Interviewer: How does an antibody grip a patch of loops and short helices where acidic side chains mingle with prolines and histidines? Charged groups need partners to repay lost water, while rings need close packing. The target is a thioesterase domain-containing protein from Aureobasidium.

Target: MPNPKDIPNPYEHPVYKDWAKKSPEERVKGLVEAHGTASEEPRFSDLLYHSTETSLPVQLLSVTQSSPTTASCTFTFKIPAYYTNGWSNMHGAAQTLIYDNLTTLALAPISKPGFWMLGGVSRVLDVKYLRPASVGEKVTVECEVVHVGRVQASLRGVMKDSKGRVLSTCEHDKTNIDPEVAKL

Starting antibody Fv: VH: EVQLVESGGGLVQPGGSLRLSCAASGFDISDYKMHWVRQAPGQGLEWVAYIYLKYGSTSYADSVKGRFTISADTSKNTAYLQMNSLRAEDTAVYYCARMKISLDPFTFEIPQAYWGQGTLVTVSS VL: DIQMTQSPSSLSASVGDRVTITCRASQSISSGVAWYQQKPGKAPKLLIYSNSYLQSGVPSRFSGSRSGTDFTLTISSLQPEDFATYYCQQFNRGSRQYTFGQGTKVEIK

Predicted starting complex, target first:
């Protein structure tokens, strides 16, 4: 079991430089950009953030923060063939992966060391698939912090097509994993 | 303190073989991507190979594929570069490096570059 | 594989000058570009990683940026210790290969 003193201080990670001074939009945009240049080895979620020969990465449309503990952000992307099932629609599991990543980014505006800065870990991802999400369709994903406490957060996501029709919805419950600042 | 010490360089005839060693201290080489980078006299840097034991992967520059083999011995915390069928254009200072150049915001791994002092390989008749 | 074409190959500049060095990738790359400084007889020193992040201990006069497949290192006000050769480096995730640019020698005018 590693000694806590031997664990690097995650709040000193370069992506968090001047975090308290960054606007809500600067925080979310910075995280999206860092993921777009991330990892010299493939990660499960990389296709969301990286350009490929067949897709463009997710784009941030807007971020708002309505209180110290409530925020929302909206993303857009075009559904790539890589995420599809045998019927040319986005696989349900791919939508779950998208919600896992994008709703978590909505925590960035309300975060600080010890409080959701590291994004937490998922306990529940509840996705309802309401309409087909077809290859090539440009979609928006609206993400929101519904409730956040020291230990648990409730996030919500809605995916819509270009006509504003709801394709799916997500309820995402997370547990905070930030180390206590005093123990670092 | 991270340290990398190369050894095994020297003079070798064309067509010959040489094995370079990179002794690492201050970290476990099984956790990091380990590289060889070379620089011919008066020339620029050329990446040669990497080994990443954590993921069981290796990679080589096209100029050395089929002739060079990178390997590691975790019990000695040492990486190796076996160089076969050496050519005059392989003459260079060979650096061992631990490099990471891309940021990952959700891990503790921060980009860093640590280099040894280099070992000279001269391929000449 | 991906080639990094670095320009200029050399330049002469005076202390205080703004210096710009460019690397162009032959195709789109998935990882960030790194920038290194090398002085004669020494191993390279990492300055910039992931296009624009400064390595610890590197002066703020160094900055990096990306526009499409063009990557730029800028020294806002050249200092006497900045006369060196500079290299860009990329990683192609598809080929799993790293490539350095050819280098840019910055000399005193």

Designer: Every structure and change in binding here comes from a model's assessment of predicted interfaces, with nothing measured. HC and LC mark the antibody's heavy and light chains; other residues are the target's. Numbering is sequential along each chain.

Interviewer: What comes of HC M99F, HC F108L and LC S30Y?

Designer: A predicted gain, making this the running best. HC Leu108 leaves target Ile7 and Pro10 to lie against His13, hydrogen-bonding to it through its backbone. LC Tyr30 reaches Thr52, while HC Phe99 has no lasting contact. The credit cannot be divided.

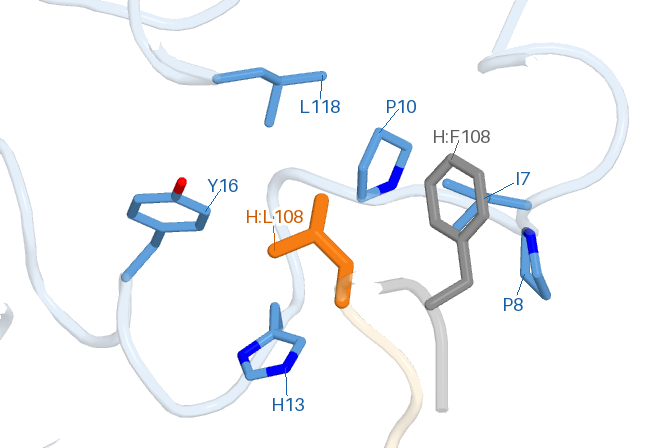
HC F108L near target Ile7, Pro10 and His13, with the old side chain gray, the new orange and target residues blue. The close-ups each come from a single predicted structure, whose polar contacts are dashed; the text counts only contacts that most of the models share.

Interviewer: And HC I110Y with LC S31H and Y53M?

Designer: The calculation disfavors them. HC position 110 moves from target His13 and Pro14 to Asp6 and Ile7, and HC Leu108 loses its His13 bond. LC Met53 keeps Pro14 and LC His31 bonds to the Ser39 backbone, but the weakened hold around His13 may matter more.

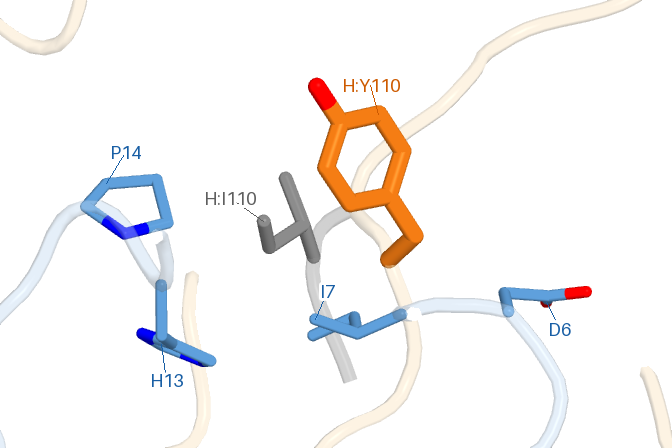
HC I110Y with target Asp6, Ile7, His13 and Pro14.

Interviewer: How about HC I101R and LC R96N?

Designer: Inferior by the score. HC Arg101 forms a salt bridge with target Glu40, but backbone bonds from HC 101 and Ser102 to that glutamate disappear, perhaps a poor exchange. LC position 96 has no stable contact either way.

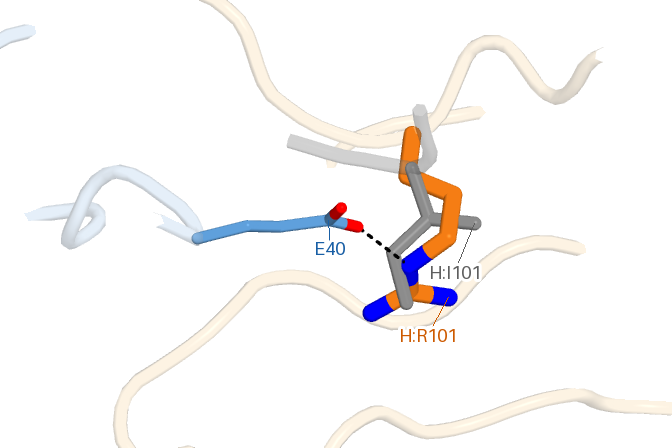
HC I101R beside target Glu40.

Interviewer: What about HC F106E and LC S31T?

Designer: This candidate is favored and becomes the running best. HC Phe106 lies against target His35 and Arg43; glutamate keeps Arg43 and hydrogen-bonds to Ser45, plausibly suiting that polar, positive spot. LC Thr31 also settles against Ala38, so either replacement could be responsible.

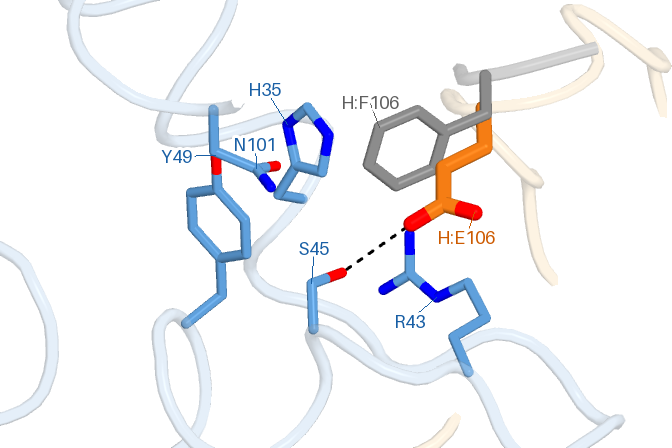
HC F106E with target His35, Arg43 and Ser45.

Interviewer: Suppose we take HC F27I, LC Y30F and LC S50L?

Designer: A large predicted loss follows. LC Phe30 keeps the backbone bond to target Ala38 but loses Thr52, and HC Lys100 and LC Tyr98 no longer pack against Glu40. LC Leu50 gains Thr37. HC position 27 stays off the target, so any effect there would be indirect.

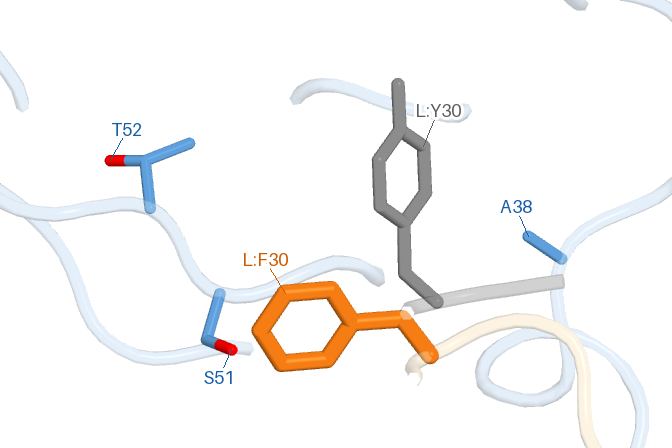
LC Y30F near target Ala38, Ser51 and Thr52.

Interviewer: Where do LC R93H and Y98F lead?

Designer: The score is essentially unchanged, and the running best stays. LC His93 keeps a bond to the target Ser39 backbone but gives up the Asp46 salt bridge. LC Phe98 still rests on Glu40, without the hydroxyl's bond. A new bridge from HC Glu106 to Arg43 may compensate.

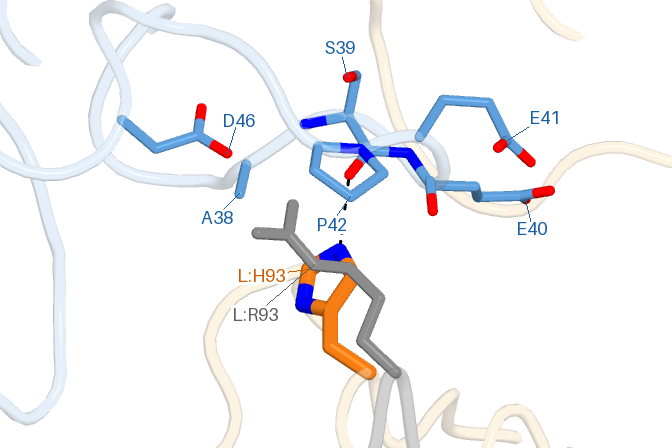
LC R93H with target Ser39, Glu40, Glu41 and Asp46.

Interviewer: And HC L108H with LC F91N?

Designer: Strongly disfavored. HC His108 abandons target His13 for Pro10 and Leu118. The smaller LC Asn91 only grazes Glu40, which also loses its salt bridge with HC Lys33. Both regions are disturbed, so neither replacement takes the blame alone.

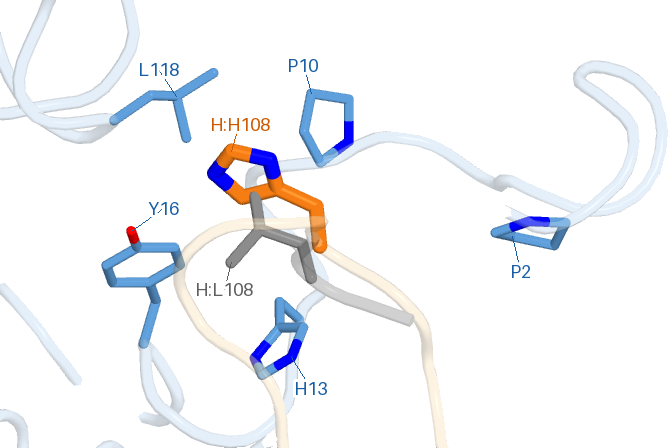
HC L108H among target Pro2, Pro10, His13 and Leu118.

Interviewer: What if HC I101R is paired with LC F91Q?

Designer: That is far inferior by the score. Both original residues contact target Glu40, but the model finds no reliable arrangement for this candidate, so there are no new contacts to interpret.

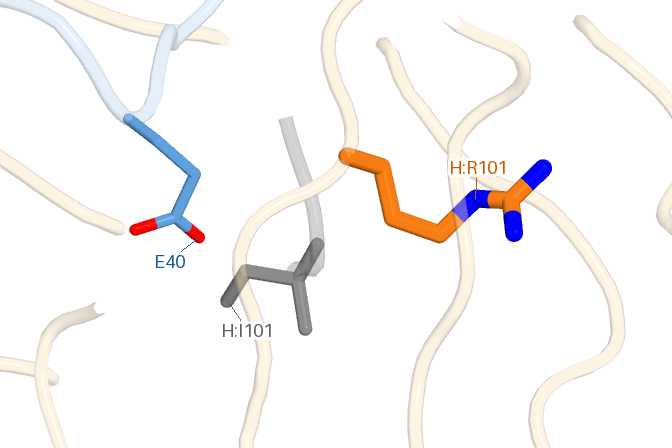
HC I101R and target Glu40.

Interviewer: How do HC D104F, HC L108F and LC F91E fare?

Designer: They bring a heavy predicted loss, again without a trustworthy pose. HC Asp104's bond to target Ser39 is at stake, and a glutamate at LC 91 might repel Glu40, though that is conjecture.

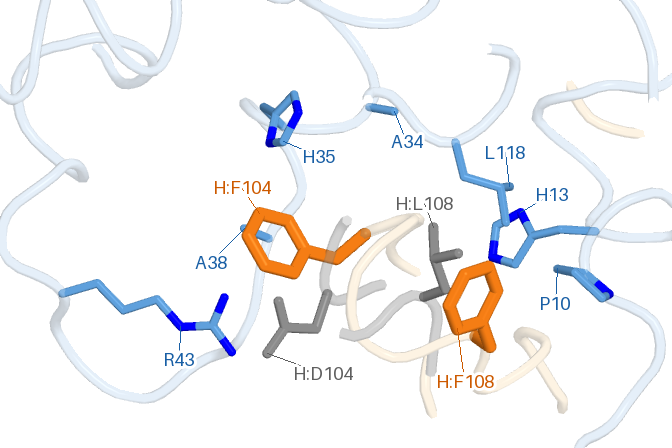
HC D104F and L108F near target Pro10, His13, His35 and Arg43.

Interviewer: Consider HC Y52L with LC S50D and Y98F.

Designer: The calculation sees about a tie, so nothing is adopted. HC Leu52 preserves packing on target Glu41. LC Asp50 adds a hydrogen bond to Thr37, possibly offsetting the one LC Phe98 cannot make to Glu40.

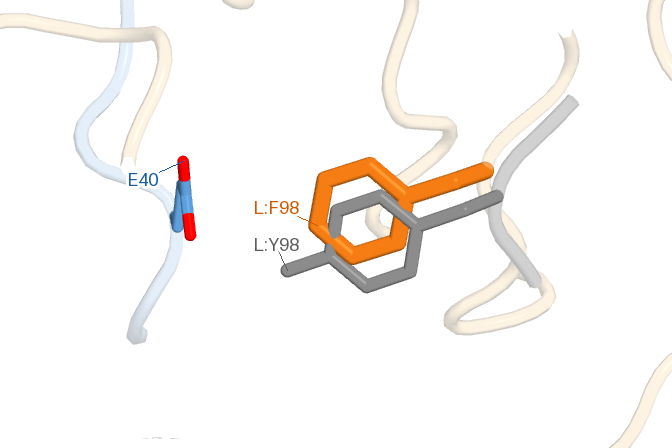
LC Y98F beside target Glu40.

Interviewer: What of HC R98N and L108K?

Designer: No appreciable predicted change, and they are left behind. HC Asn98 forfeits the salt bridge to target Asp6. HC Lys108 loses its backbone bond but stays against His13, perhaps using its long hydrocarbon stem as leucine would, and HC Asp104's backbone bonds to His13 instead.

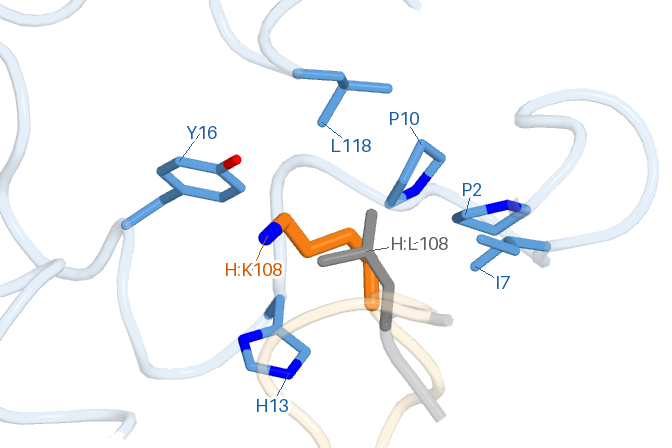
HC L108K with target His13, Tyr16 and Leu118.

Interviewer: And HC Y52V with R98E?

Designer: The pair is disfavored. HC Glu98 swaps the target Asp6 salt bridge for one with Lys5, while HC Val52 scarcely reaches Glu41. Since leucine keeps that contact in a tied candidate, valine may be too short.

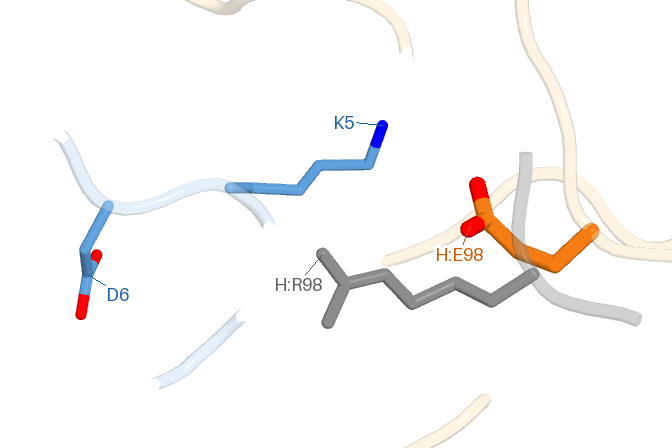
HC R98E with target Lys5 and Asp6.

Interviewer: What happens with HC S102D, HC L108R and LC G32R?

Designer: The predicted loss is large. HC Asp102 adds backbone contacts but puts negative charge beside target Glu40. HC Arg108 and Ile110 both lose His13. LC Arg32 lies against Thr37 and Ser39, while LC Tyr30's bond to Ala38 breaks. Repulsion and crowding are both plausible.

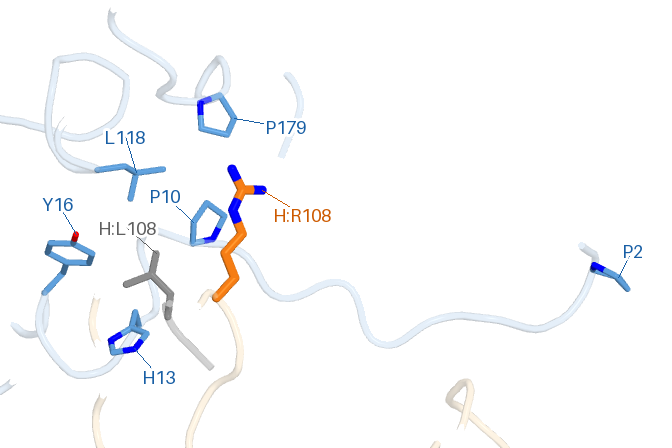
HC L108R near target Pro10, His13 and Leu118.

Interviewer: How about HC P105G and I110T?

Designer: They score as inferior. HC Gly105 makes a backbone bond to target His35 but has no side chain to cover it or Ala34. HC Thr110 retains His13 and Pro14. Reduced nonpolar surface or a floppier loop could explain it.

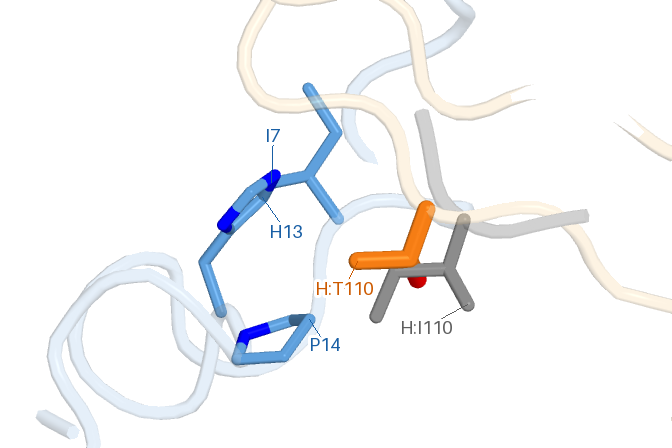
HC I110T with target Ile7, His13 and Pro14.

Interviewer: And HC D31Y with P105I?

Designer: A predicted gain, and both are kept. HC Ile105 holds target Ala34 and His35 and adds Val15, a natural hydrophobic partner. HC Tyr31 lies against Met1 and bonds to its backbone, where aspartate has no lasting contact. HC Ile110 also gains a backbone bond to Asp6. Either replacement may drive the improvement.

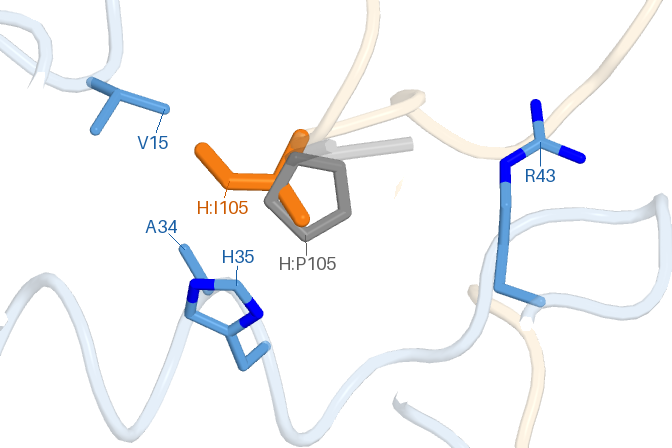
HC P105I with target Val15, Ala34 and His35.

Interviewer: Which design comes out on top?

Designer: That one, far superior to the start by the score, with a confidently predicted interface. It carries HC D31Y, M99F, P105I, F106E and F108L, plus LC S30Y and S31T.

Final design: VH: EVQLVESGGGLVQPGGSLRLSCAASGFDISYYKMHWVRQAPGQGLEWVAYIYLKYGSTSYADSVKGRFTISADTSKNTAYLQMNSLRAEDTAVYYCARFKISLDIETLEIPQAYWGQGTLVTVSS VL: DIQMTQSPSSLSASVGDRVTITCRASQSIYTGVAWYQQKPGKAPKLLIYSNSYLQSGVPSRFSGSRSGTDFTLTISSLQPEDFATYYCQQFNRGSRQYTFGQGTKVEIK

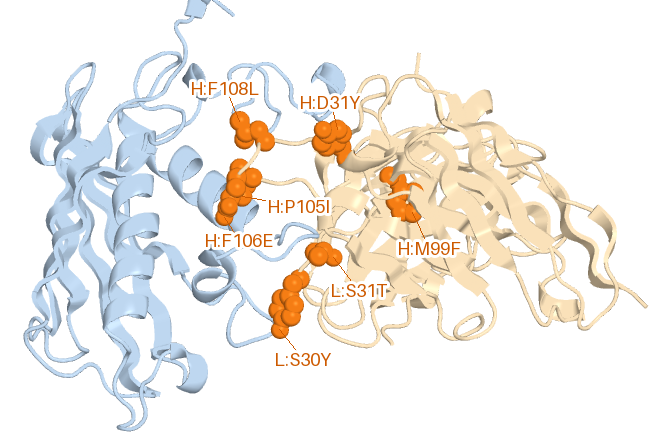
The whole final complex, with target pale blue, binder pale orange and side chains that differ from the start as orange spheres.

Interviewer: So what does this target want from a binder?

Designer: With the caution that no replacement appears alone, the predictions favor enclosing target Glu40 and Glu41: positive HC Lys33, backbone bonds from HC Ile101 and Ser102, a sizeable side chain at HC 52, and the ring of LC Phe91. They favor aliphatic HC Leu108 and Ile110 around His13, and HC Ile105 against Val15, Ala34 and His35. Acidic HC Glu106 suits Arg43 and Ser45, with tyrosines at HC 31 and LC 30 at the edges.

The salt bridges of HC Arg98 and LC Arg93, and the LC Tyr98 hydroxyl, look more negotiable. The calculations argue against polar replacements for LC Phe91, arginine at HC 101, extra negative charge beside Glu40, and side chains that draw HC 108 or 110 away from His13.